A minibinder against a Draconibacterium ester cyclase

The surface we are concerned with lies on an ester cyclase from Draconibacterium, or possibly one domain of it. It spans several strands, neighboring loops and a short helical stretch, and mixes hydrophobic side chains with charged ones.

The target sequence: MLETAEFKHLKEQESRNKKLIEHYYDELWNKRNGTVLDECLAPDVVYGTPNMTRNGVGEYRNLYQMYASAFGQSQVEILDLIVSNDRVFSRVLFSCVHTGELDGIPASGKAVKMQAFTAFRIANGKIVDEYELFDELGMLQQIGMELHMKDAVN

The starting binder, a 69-residue miniprotein: MSEETRKTLEKFLDYAQAFVEAYENDDDGRDERKEAYEAVSLAAQFIERFLTFQGYKEDGGYELVPAKD

Every structure and change in binding here was computed, and none was measured. Mutations were always in the binder, and each step began from the best design so far. The starting design could not be placed on the target with confidence.

The first step combined Y15F, F46K and E63F, and against the target this variant was predicted to perform worse than the start. The mutations fell in the first helix, second helix and strand, respectively. Neither design had a reliable pose, so no contacts could explain the result, and all three were dropped.

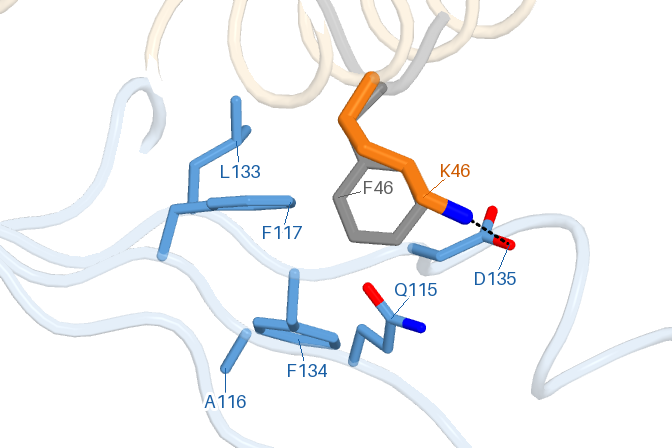
F46K near target F117, L133 and F134, with the old side chain gray, the new one orange and target residues blue. Each close-up shows one of several predicted models, with close polar atoms joined by dashes; the text follows the consensus of the predictions, so the two can differ.

Next came F12M in the first helix with E35Q and F46L in the second, which together favored predicted binding. A pose emerged, with L46 resting on the target's A116, F117, L133 and F134, a greasy patch well suited to leucine. M12 and Q35 made no lasting contact, though the credit could not be divided. This became the best design so far.

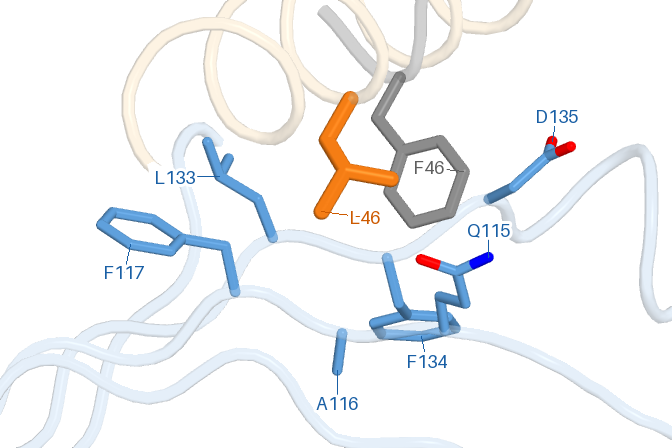
F46L beside target A116, F117, L133 and F134.

Then came A39W and L46F, which, per the model, probably impaired recognition. A39 had only grazed the target's F117, and L46 had sat on the hydrophobic patch. With both enlarged, the pose became uncertain, perhaps from crowding, and we kept alanine and leucine.

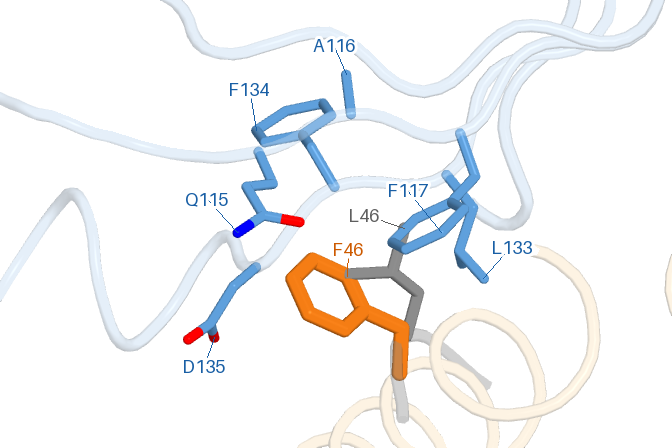
L46F beside target A116, F117, L133 and F134.

Given E38K and L64I, the model expected essentially unaltered binding. In the second helix, E38 had been uncomfortably near the target's like-charged D80, whereas lysine made no stable contact. In the strand, isoleucine held the target's M145 and L147 but let go of L140 and E146. Relief and loss may have cancelled, and neither mutation was adopted.

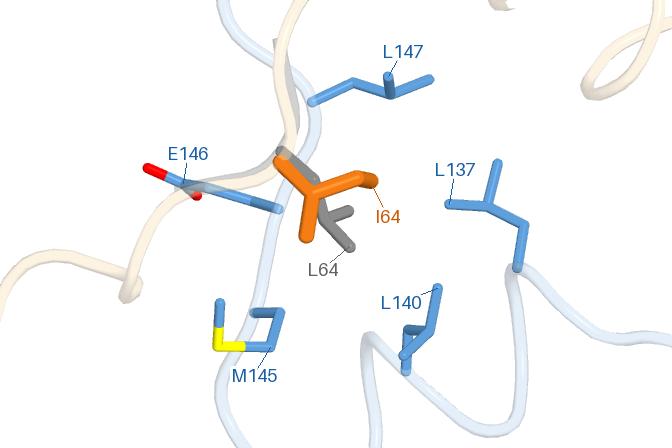
L64I near target L140, M145, E146 and L147.

With K57S and L64A, the binder was predicted to bind far less readily. K57, in the second helix, had formed a salt bridge with the target's E136, and L64 had covered target residues L140, M145, E146 and L147. The shorter side chains presumably could not reach these partners. No dependable pose remained, and the pair was discarded.

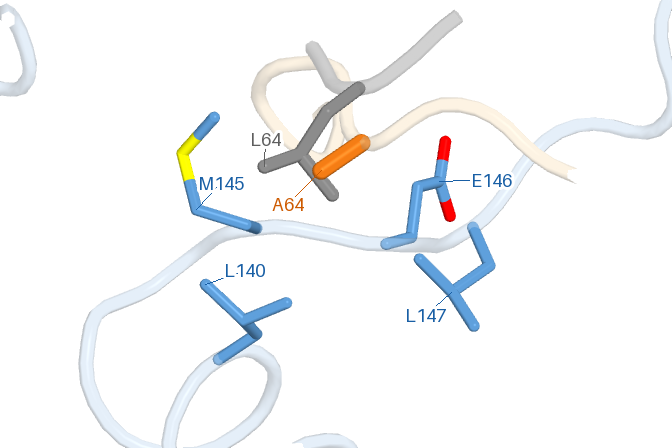
L64A near target L140, M145, E146 and L147.

The V65Y and P66F variant was computed to perform worse than the best design so far. In the strand, V65 had made a backbone hydrogen bond to the target's E146 and touched its H148, while P66 lay against its M145. The aromatic rings may have disturbed this close pairing, since the pose became unreliable. Both were set aside.

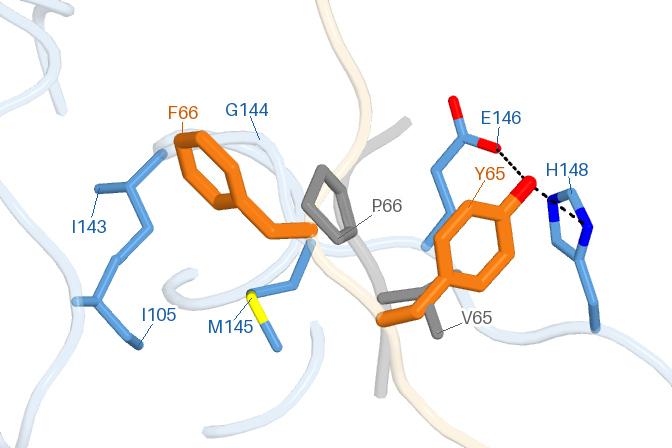
V65Y and P66F near target M145, E146 and H148.

F53I, within the second helix, disfavored predicted binding. The phenylalanine had spread across the target's E136, L137, L140 and L147, and with isoleucine the binder could no longer be placed. Being hydrophobic was apparently not enough here, so F53 stayed.

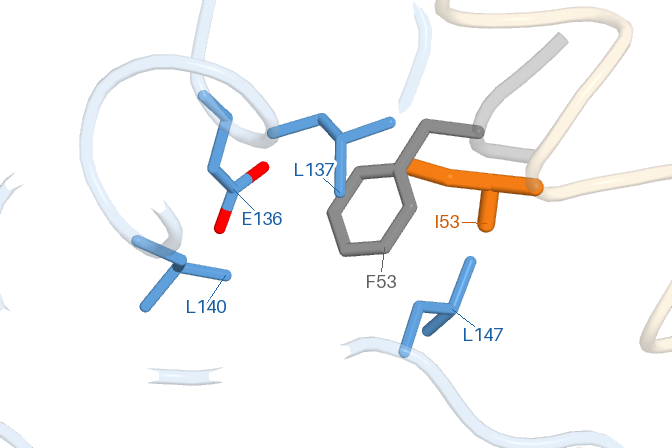
F53I among target E136, L137, L140 and L147.

Per the model, R49H, one helical turn away, probably impaired recognition. Arginine had lain against the target's D135 and formed a salt bridge with it. Histidine is shorter and mostly uncharged, which plausibly explained the loss of a clear pose. We kept R49.

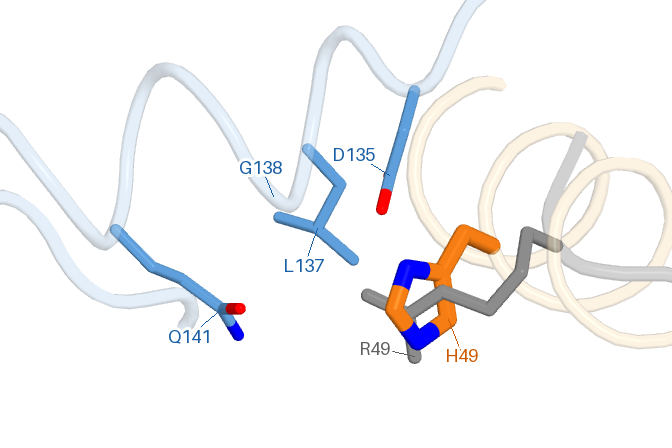
R49H near target D135, L137 and Q141.

Given A67R, in the loop after the strand, expected binding was about the same. Arginine preserved alanine's backbone hydrogen bond to the target's G144 and its contact with E146, while adding packing on G144 and a hydrogen bond to the backbone of target Q141. The extra contacts brought no clear benefit, and alanine stayed.

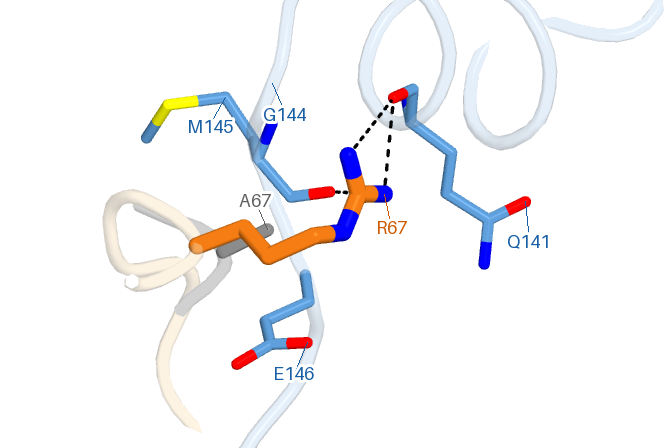
A67R near target Q141, G144 and E146.

Carrying R49E, G61E and L64I, the binder was predicted to bind less readily, and its pose was uncertain. R49E put a negative charge where arginine had paired with the target's D135. G61E replaced a flexible loop glycine whose backbone had bonded to the target's K150. Since L64I had been tolerated earlier, these two were the likelier causes. None was kept.

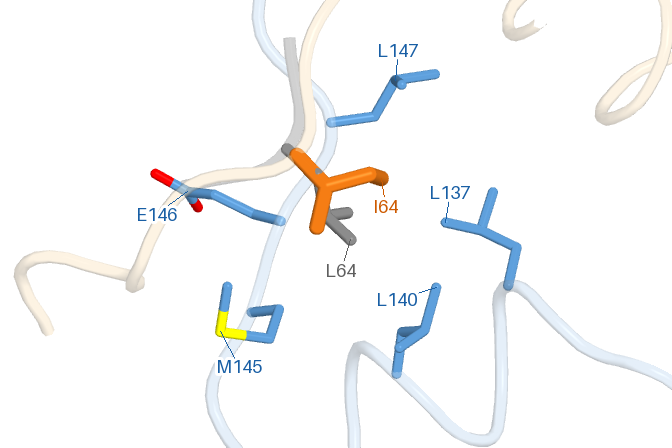
L64I near target L140, M145, E146 and L147.

Against the target, the F53M variant was predicted to perform worse than the best design so far. Like isoleucine, methionine gave no trustworthy pose, suggesting that the target's E136, L137, L140 and L147 preferred a broad, flat ring. F53 remained.

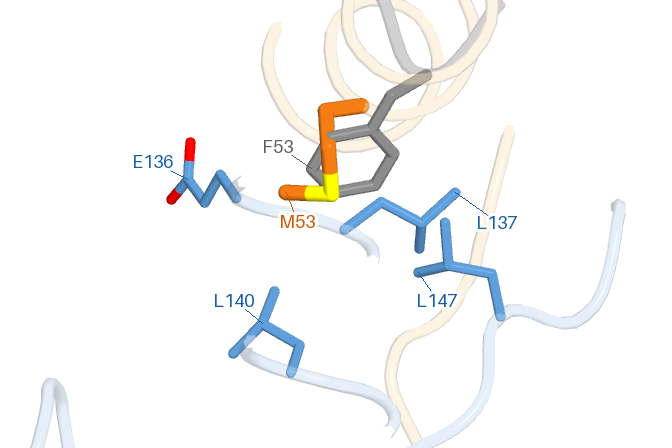
F53M among target E136, L137, L140 and L147.

D26A, in a loop, and Y62W, in the strand, together favored modelled binding. Position 26 had no regular target contact before or after. Tyrosine had touched the target's M149, while the larger tryptophan also covered L147 and H148, making it the likelier contributor. Elsewhere, the binder's T8 met target P50, and its K11 and M12 met target Y131. Binder L46 lost target F117, binder L64 lost target L140, and binder Q54 gave up a hydrogen bond to target N51. Both mutations were carried forward.

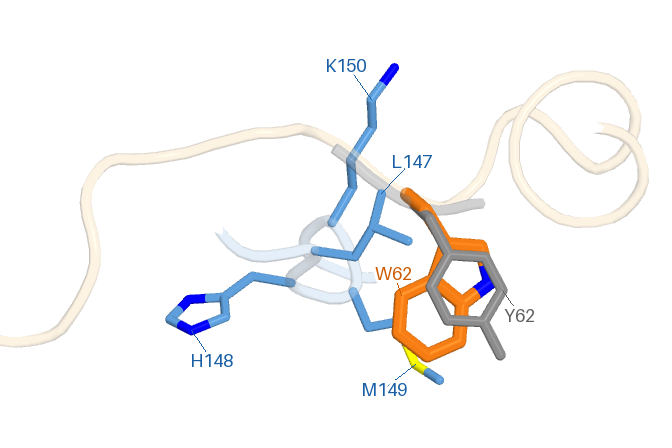
Y62W beside target L147, H148 and M149.

Per the model, A43Y, W62D and L64R together probably impaired recognition severely. A43, in the second helix, had touched the target's F117, while W62 and L64 had covered the target stretch from M145 to M149. Putting charges against that largely hydrophobic surface was a likely problem, but with no firm pose, tyrosine's share was unknown. All were rejected.

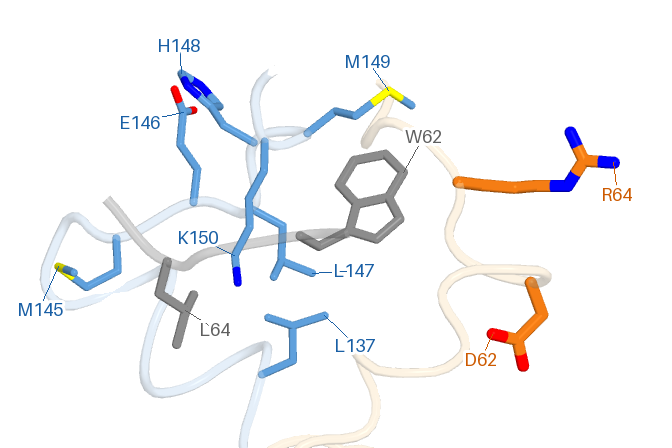
L64R and W62D near target M145, L147 and M149, with the variant laid onto the earlier design's pose.

Given A16L, in the first helix, the model expected greatly improved binding. Yet neither alanine nor leucine steadily touched the target, and the only new contact was between binder L46 and target A116. The contacts did not explain so large a gain, although leucine may have steadied the binder's own fold. This became the best design so far.

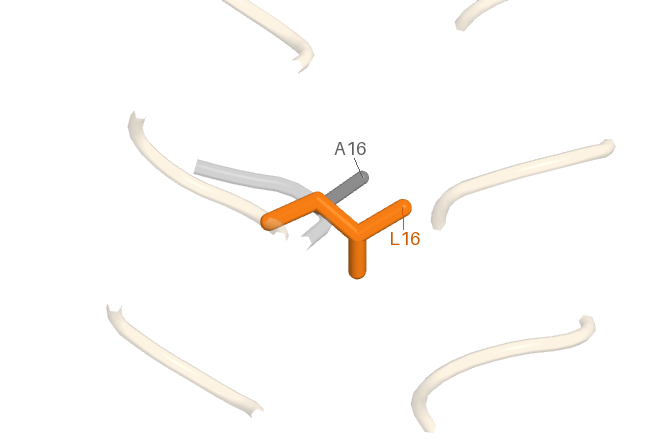
A16L, with no target residue close enough to be drawn.

With M12R, E63K and P66K, the binder was predicted to bind far less readily. M12 had by now settled on the target's P50, Y131 and L133, of which arginine retained only Y131. K63 kept the backbone bond to target H148 but placed a positive charge against target K150, and K66 merely brushed the target's M145, where proline had packed. Binder K11 and L46 also lost contacts. New ones from binder F53 and K57 apparently did not compensate, and the set was dropped.

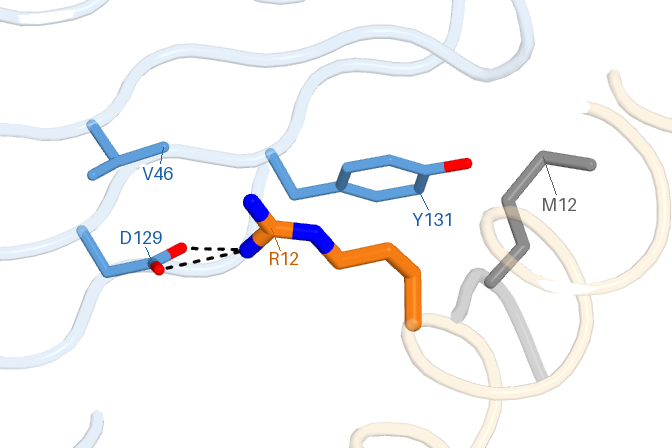
M12R near target V46, D129 and Y131, with the old binder laid onto the new pose.

The F19I variant was computed to perform far worse than the best design so far. From the first helix, phenylalanine had reached the target's I82, F89 and F117, while isoleucine reached only F89. Binder Y15 gained target F89 but lost its hydrogen bond to target D129, and binder M12 and A22 lost packing. The smaller side chain may have left this region underfilled, and it was not adopted.

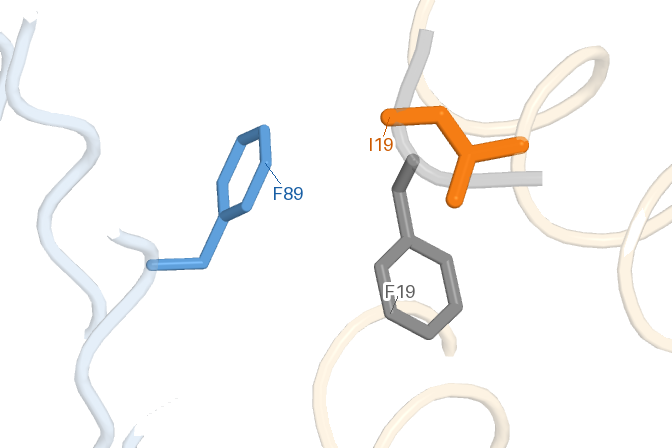
F19I beside target F89, with the old binder laid onto the new pose.

F19I then returned with E38K and A43F, and the combination favored predicted binding. This time I19 touched both F89 and F117 of the target, and F43 extended alanine's contact with target F117 to L133. K38 traded a salt bridge with the target's R91 for a like-charge approach, hardly an obvious help. Binder A22, Y23 and A39 gained contacts with target I82, D80 and F117, respectively, while binder L46 lost target A116. Perhaps F43 supplied the bulk removed at position 19, but it was never tested alone. All three were kept.

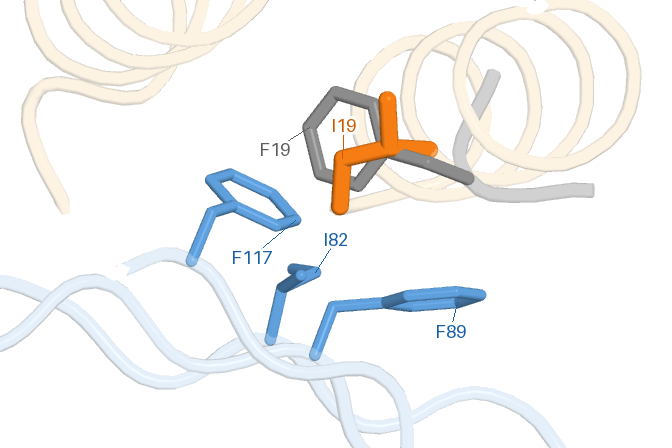
F19I near target I82, F89 and F117.

That design was the best overall, with a confidently modelled interface and far better predicted binding than the start.

Its sequence: MSEETRKTLEKMLDYLQAIVEAYENADDGRDERKQAYKAVSLFAQLIERFLTFQGYKEDGGWELVPAKD

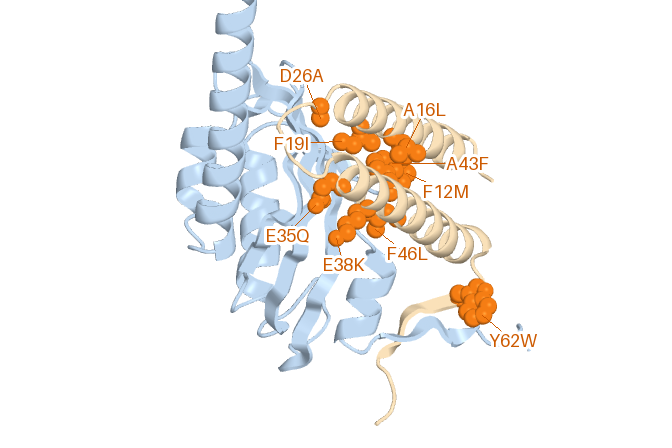
The final complex, with the target pale blue, the binder pale orange and side chains that differ from the start as orange spheres.

So what did this target want? The predictions favored hydrophobic helix faces over its F89, F117, Y131 and L133, supplied by binder M12, I19, F43 and L46, with I19 acceptable only alongside its companion mutations. They favored leucine at binder position 16, away from the target, arginine at 49 against target D135, and phenylalanine at 53 over target L137 and L140. They also favored a binder strand paired by backbone hydrogen bonds along target G144 to K150, with a large aromatic at 62 and a leucine-sized hydrophobe at 64.

The predictions argued against trading F53 for a nonaromatic hydrophobe or removing the positive charge of R49. Less certainly, because these mutations came in groups, they discouraged charges at binder positions 12, 62, 64 and 66, shortening K57 and L64, and aromatic bulk at 39, 46, 65 and 66.